# A minibinder on the loops of a DUF59 protein

The surface covered by the starting minibinder was a patch of loops and neighbouring helix, rich in proline and methionine and with an exposed glutamate. It belonged to a DUF59 domain-containing protein from Actinomadura sp. KC216. Every structure and binding effect described here was computed, and none was measured.

Target sequence: MTRESVLETLRDCYDPEIPVNVVDLGLVHDVRVTAGRVRVLMTLTSRFCPMAEHMANEVRERLVALDGVAGAEVELVWDPPWTPARMTDAGRRELGMK

Starting binder, 83 residues: RRSPAEKIRAAVREVREQNLPSGSVLFPPDDDGVLKIVHLYRDADGEIFLRFLRARLDEPLEAPPFEPVSDDAIADAVRAIER

Folding the sequences together gives this model.
Amino acid sequence: MTRESVLETLRDCYDPEIPVNVVDLGLVHDVRVTAGRVRVLMTLTSRFCPMAEHMANEVRERLVALDGVAGAEVELVWDPPWTPARMTDAGRRELGMK
Amino acid sequence: RRSPAEKIRAAVREVREQNLPSGSVLFPPDDDGVLKIVHLYRDADGEIFLRFLRARLDEPLEAPPFEPVSDDAIADAVRAIER
């Protein structure tokens, strides 16, 4: 189980408000893999999203399903606030932005 | 070319009929890159809410309170989308 496979898994996870994967939205701040434990530090597009816990649980469940994962934790933070400037070019193209 | 109101109504039907927890309708950004989205949320009682989300590239997303879906709430969102 590698950091790269974690990132690929995260590309299958989508923000509930903006339908782009969390990697291309620039929501992932940090990914750490230590002794089969995965920790993801990420944000969401807005602080008061009622789907925040649902999304964090979905990410955690997908990570736990990876081979060699003994545990996964997803920590949501809101500082600094997300802005669209954090998106990759691919994410911006999906939304019709320049 | 569906009107903004028809796009929102179609998304509400989809959330309701498919029992989805949420939905989003994307609208074209301005030349200045303003992100425009109507976000739909279905609560535990099955009631559907909406809010209009907008952000410029270097600004945090504006996330006003959700309002229950209604003809008036949809009309307000359409006005926000168009200006």

Mutations always refer to the binder, and each variant was built from and compared with the current lead, the best design up to that point.

## The sheet and the loop after it

With I8V, G33D, H39P and S70D together, computed binding fell sharply. The binder's His39, on its second strand, had hydrogen-bonded to the target's Glu17 and Pro16 backbone, while the other positions made little or no contact. The variant had no reliable pose. Proline cannot donate those bonds and suits strands poorly, but the blame could not be assigned to it alone.

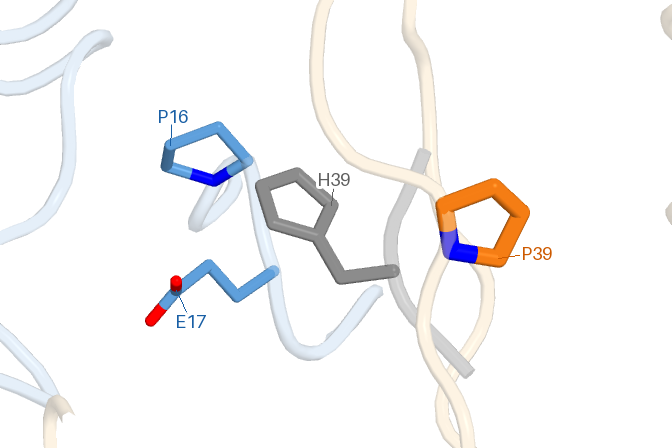
H39P laid onto the earlier pose beside target Pro16 and Glu17, with the old side chain gray, the new one orange and target residues blue. The close-ups each come from a single predicted structure, whose polar contacts are dashed; only those that persist from model to model count as bonds in the text.

P4L, S22Y, A55G and A80R left computed binding about level. On the first strand, Tyr22 rested against the target's Pro16 and Met51, which serine had only grazed, while Gly55 gave up most of alanine's contact with target Pro84. The two helix positions stayed clear of the target. A gain and a loss may have cancelled, and nothing was kept.

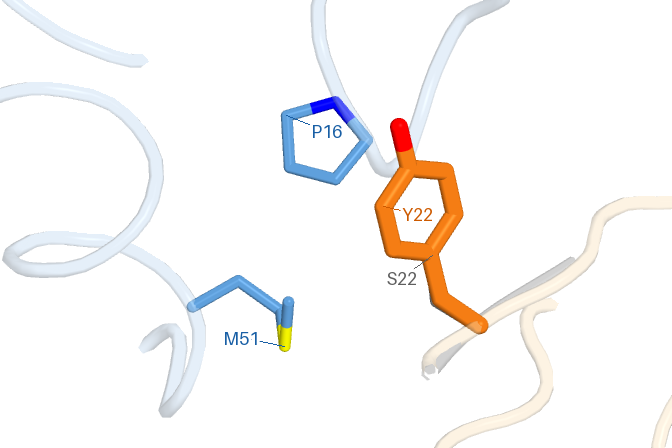
S22Y with target Pro16 and Met51.

P60T alone sent computed binding far down. The binder's Pro60 had lain against target Pro81, and with threonine no dependable pose emerged. Proline's rigid ring may have held the loop after the third strand in shape.

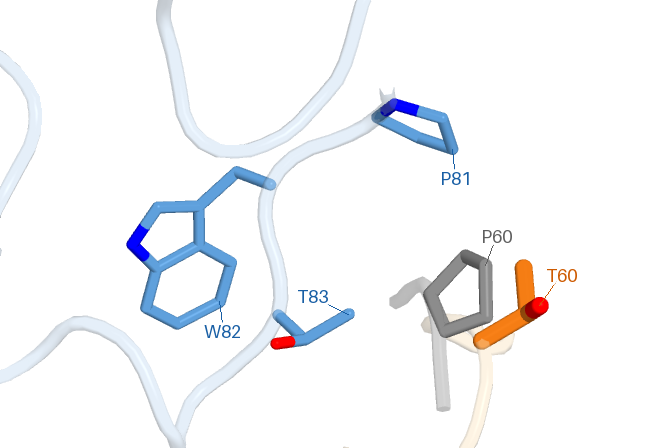
P60T with target Pro81, Trp82 and Thr83.

Next door, L61D also caused a steep drop in computed binding. Leucine had packed against target Thr45, whereas the aspartate variant could not be docked with confidence. A short, charged side chain probably paid too much to shed its water there.

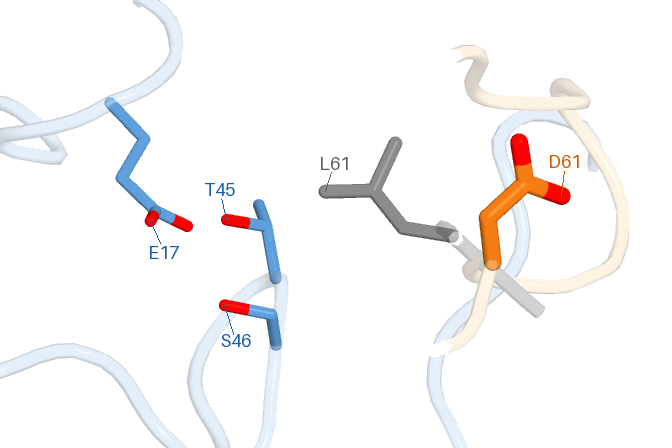
L61D laid onto the earlier pose, with target Glu17, Thr45 and Ser46.

## Around the target's Pro16, Pro50 and Met51

Computed binding went up with S22Y and H39W, and this variant became the current lead. Tyr22 again covered the target's Pro16 and Met51. Trp39 lost histidine's hydrogen bond to Glu17 but kept the one to the Pro16 backbone, and spread across Pro16, Glu17, Pro50 and Met51. The binder's Leu35 also gained contact with target Pro84 and Met97. Broad aromatic faces suit proline and methionine, a plausible reason for the pair's gain.

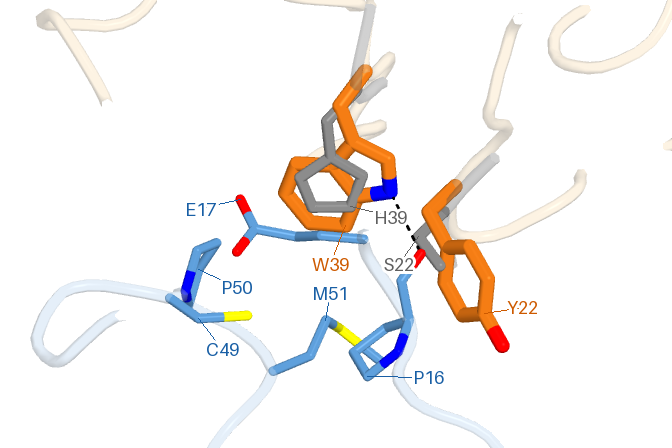
H39W and S22Y with target Pro16, Glu17, Cys49, Pro50 and Met51.

G23A raised computed binding again and was carried forward. Neither residue at this first-strand position held a steady target contact, and the binder's Leu57 even lost a backbone hydrogen bond to target Thr83. The contacts did not explain the gain, though alanine may have stiffened the strand.

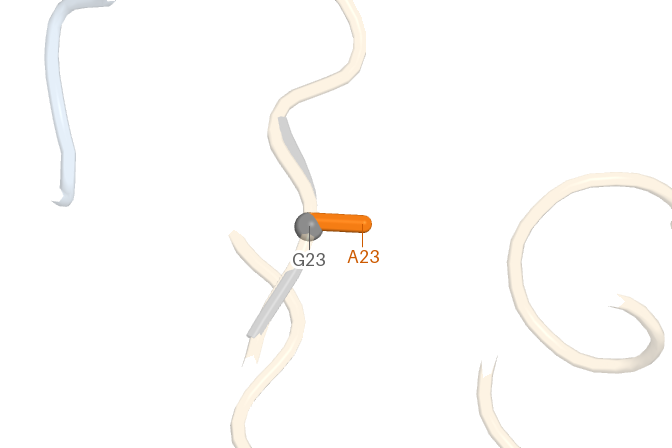
G23A, with no target residue near enough to draw.

Combining W39H with F66G lowered computed binding. Histidine kept the bond to the target's Pro16 backbone but no longer reached Pro50 or Met51, and glycine removed the loop's contact with Pro50. The binder's Ser24 and Leu26 also came away from target Pro19. Both mutations uncovered nonpolar surface, so either could have mattered.

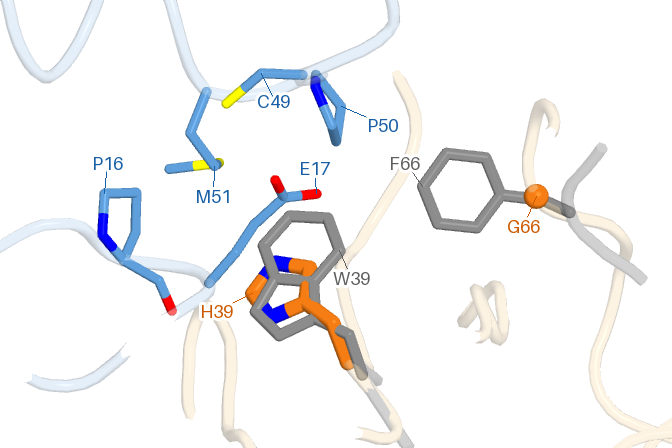
W39H and F66G with target Pro16, Glu17, Cys49, Pro50 and Met51.

## Along the rim of the patch

Y22F, L57F, D58E and L61R brought a large fall in computed binding. Leu57 had packed on the target's Pro84 and Ala85, Asp58 had brushed Thr83 and Ala85, Leu61 had met Thr45, and Tyr22 had covered Pro16 and Met51. No credible pose remained. Another charge at position 61 was a suspect, though it was not isolated.

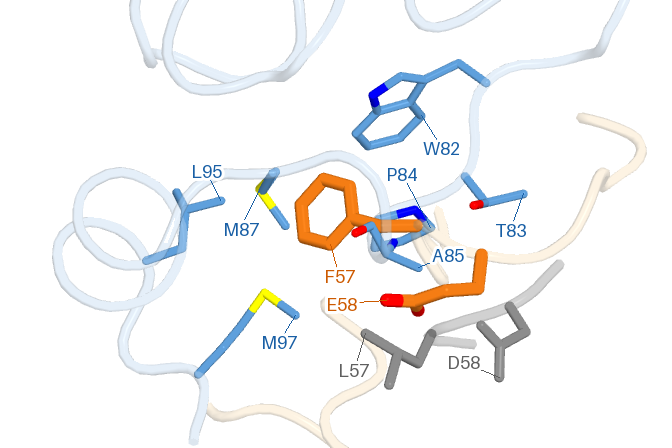
L57F and D58E laid onto the earlier pose, with target residues including Thr83, Pro84 and Ala85.

L26V made no real difference to computed binding and was not kept. On the first strand, valine preserved leucine's contact with target Pro19 and also touched Leu95. Either aliphatic side chain apparently served.

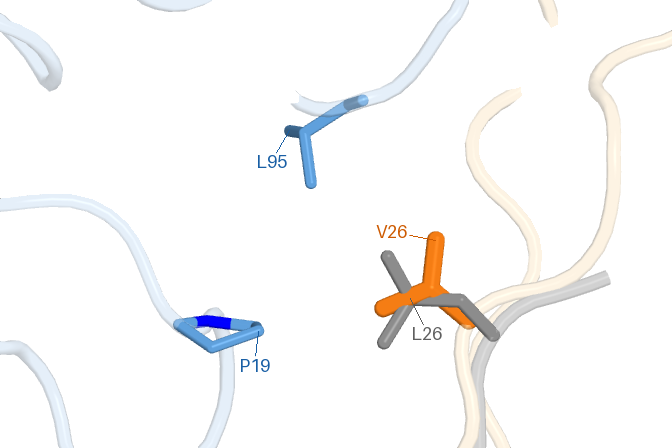
L26V with target Pro19 and Leu95.

After F66L, computed binding rose, giving a new lead. Both side chains leaned on target Pro50, and the binder's Ser24 lost a hydrogen bond to the target's Pro16 backbone. Leucine may have fitted more comfortably, but the contacts offered no clear reason.

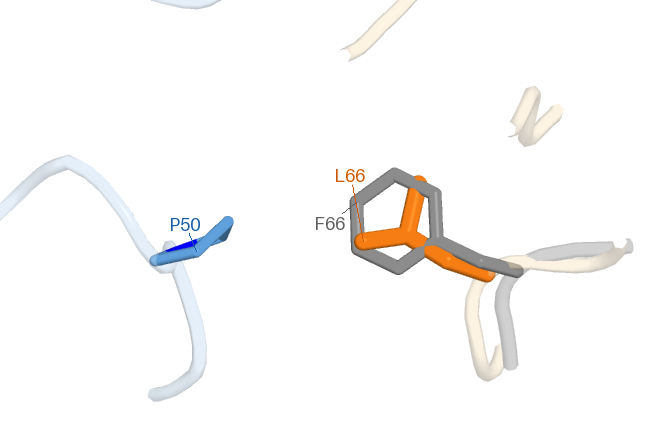
F66L with target Pro50.

## At the target's Glu17 and its neighbours

R51F drove computed binding down steeply. From the third strand, arginine had formed a salt bridge with target Glu17 and a hydrogen bond to Ser46. Phenylalanine only skimmed Glu17, and the binder's Leu66 left target Pro50. The likely cost was a covered carboxylate deprived of its charged partner.

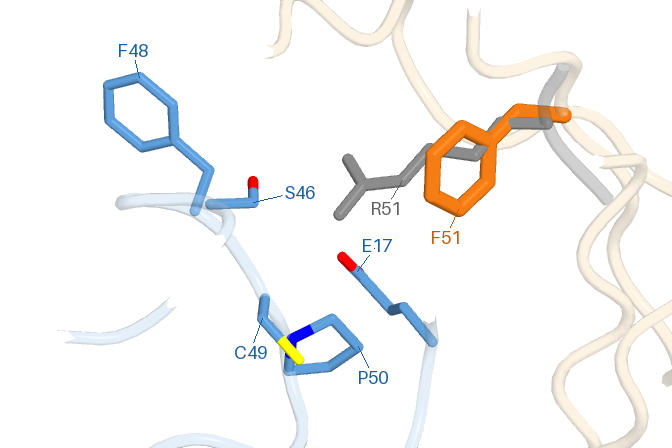
R51F with target Glu17, Ser46, Phe48, Cys49 and Pro50.

Computed binding also dropped far with E14R, W39Y, L57P and L66F. Tyr39 still touched the target's Pro16 and Glu17, but lost tryptophan's backbone bond and its reach to Cys49, Pro50 and Met51. Pro57 kept a backbone bond with target Ala85 but lost the packing on it and Pro84. Position 14 stayed off the target, and Phe66 undid an earlier gain. Several losses probably added up.

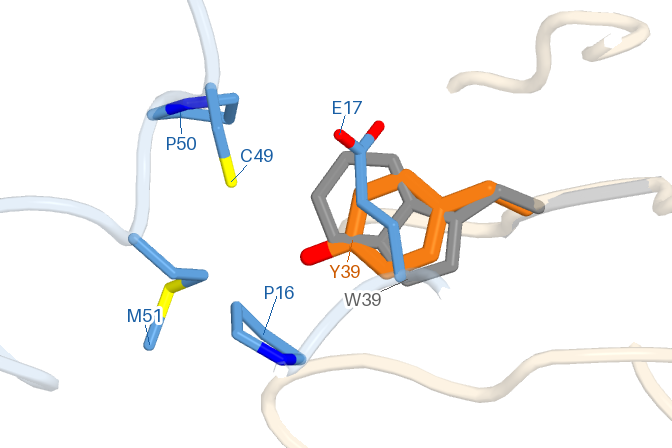
W39Y with target Pro16, Glu17, Cys49, Pro50 and Met51.

## From the target's Pro84 across the interface

With L57V, computed binding held roughly steady, and the lead stayed. Valine lost target Pro84 but kept both the packing and the backbone bond with Ala85, and added a backbone bond to Thr83. The exchange seemed about even.

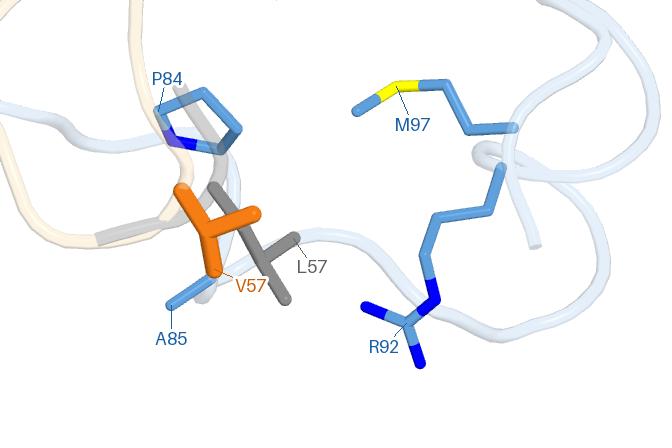
L57V with target Pro84, Ala85, Arg92 and Met97.

L26V, A44E, L61F and A80R lifted computed binding, and all were carried forward. Where Leu61 had met only target Thr45, phenylalanine also reached Ile18, Trp82 and Pro84. Val26 kept target Pro19 but not Leu95, and positions 44 and 80 made no lasting contact. The binder's Leu57 traded its Ala85 bond for packing on target Arg92, and Pro60 left target Pro81. The ring's wider nonpolar contact was the likeliest source of the gain, though L61F was never tried alone.

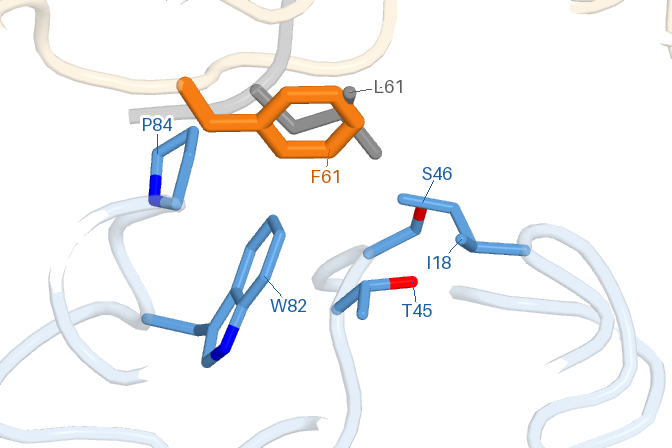
L61F with target Ile18, Thr45, Ser46, Trp82 and Pro84.

Y22M with W39L cut computed binding heavily. Met22 held the target's Pro16 but not Met51, Leu39 touched only Glu17, and the binder's Ser24 lost its bond to the Glu17 backbone. These side chains apparently could not replace the cover given by the aromatic rings.

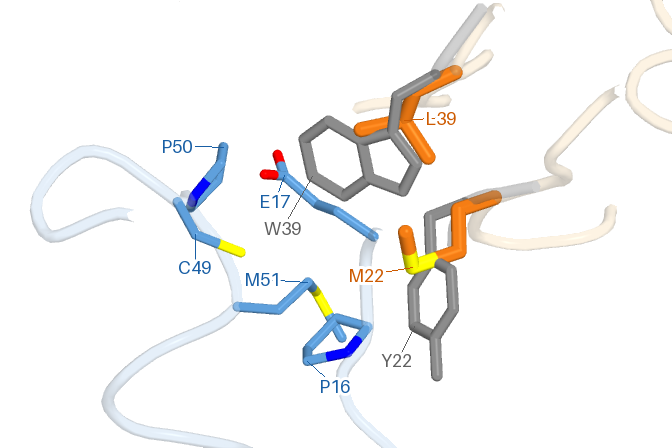
W39L and Y22M with target Pro16, Glu17, Cys49, Pro50 and Met51.

Under P29F, F49V, L57P and V69I, computed binding went far down. The binder's Pro29 had packed on target Gly96 and Met97, but phenylalanine scarcely met Met97. Pro57 made backbone bonds to the target's Thr83 and Ala85 while losing leucine's packing on Pro84, Arg92 and Met97, and Phe61 left Pro84 too. Positions 49 and 69 had no steady target contact. The added bonds seemingly did not repay the lost packing, though no single cause was established.

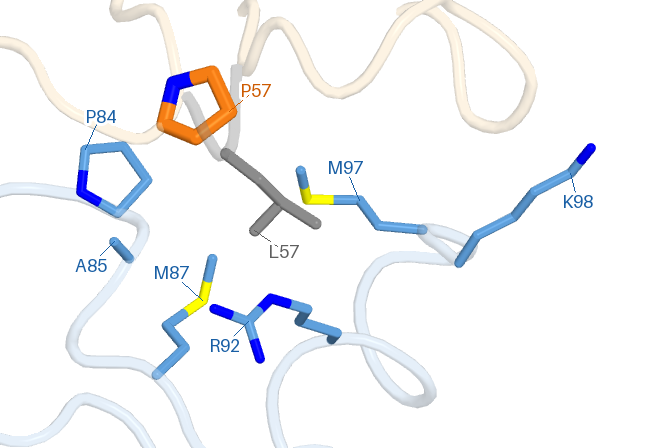
L57P with target residues including Pro84, Ala85, Arg92 and Met97.

## The whole interface

The best design carried S22Y, G23A, L26V, H39W, A44E, L61F, F66L and A80R. Its computed binding stood far above that of the start, with a confidently modelled interface.

Final binder: RRSPAEKIRAAVREVREQNLPYASVVFPPDDDGVLKIVWLYRDEDGEIFLRFLRARLDEPFEAPPLEPVSDDAIADAVRRIER

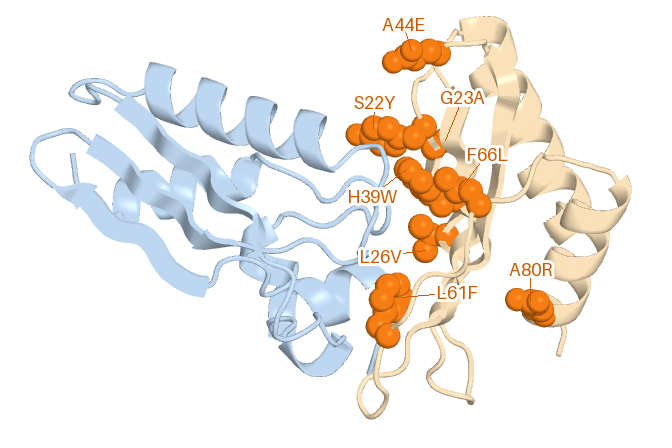
The final complex, with the target pale blue, the binder pale orange and side chains differing from the start as orange spheres.

The predictions favored broad nonpolar cover around one charge pair. The binder's Arg51 supplied that pair with target Glu17, while Ser24 bonded to the Glu17 backbone. Aromatic Tyr22, Trp39 and Tyr41 covered the target's Pro16, Pro50 and Met51 patch, with tryptophan also donating a backbone-directed hydrogen bond. Position 61 favored a hydrophobic side chain, with phenylalanine reaching from target Ile18 to Pro84. Leucine or valine served at 26 and 57, leucine was preferred at 66, and alanine beat glycine at 23.

The predictions argued against trading Arg51 for a nonpolar ring, putting a charge at 61 or replacing Pro60 with threonine. On the weaker evidence of combined mutations, they also disfavored shrinking Trp39, placing proline at 39 or 57, and putting a bulky ring at 29.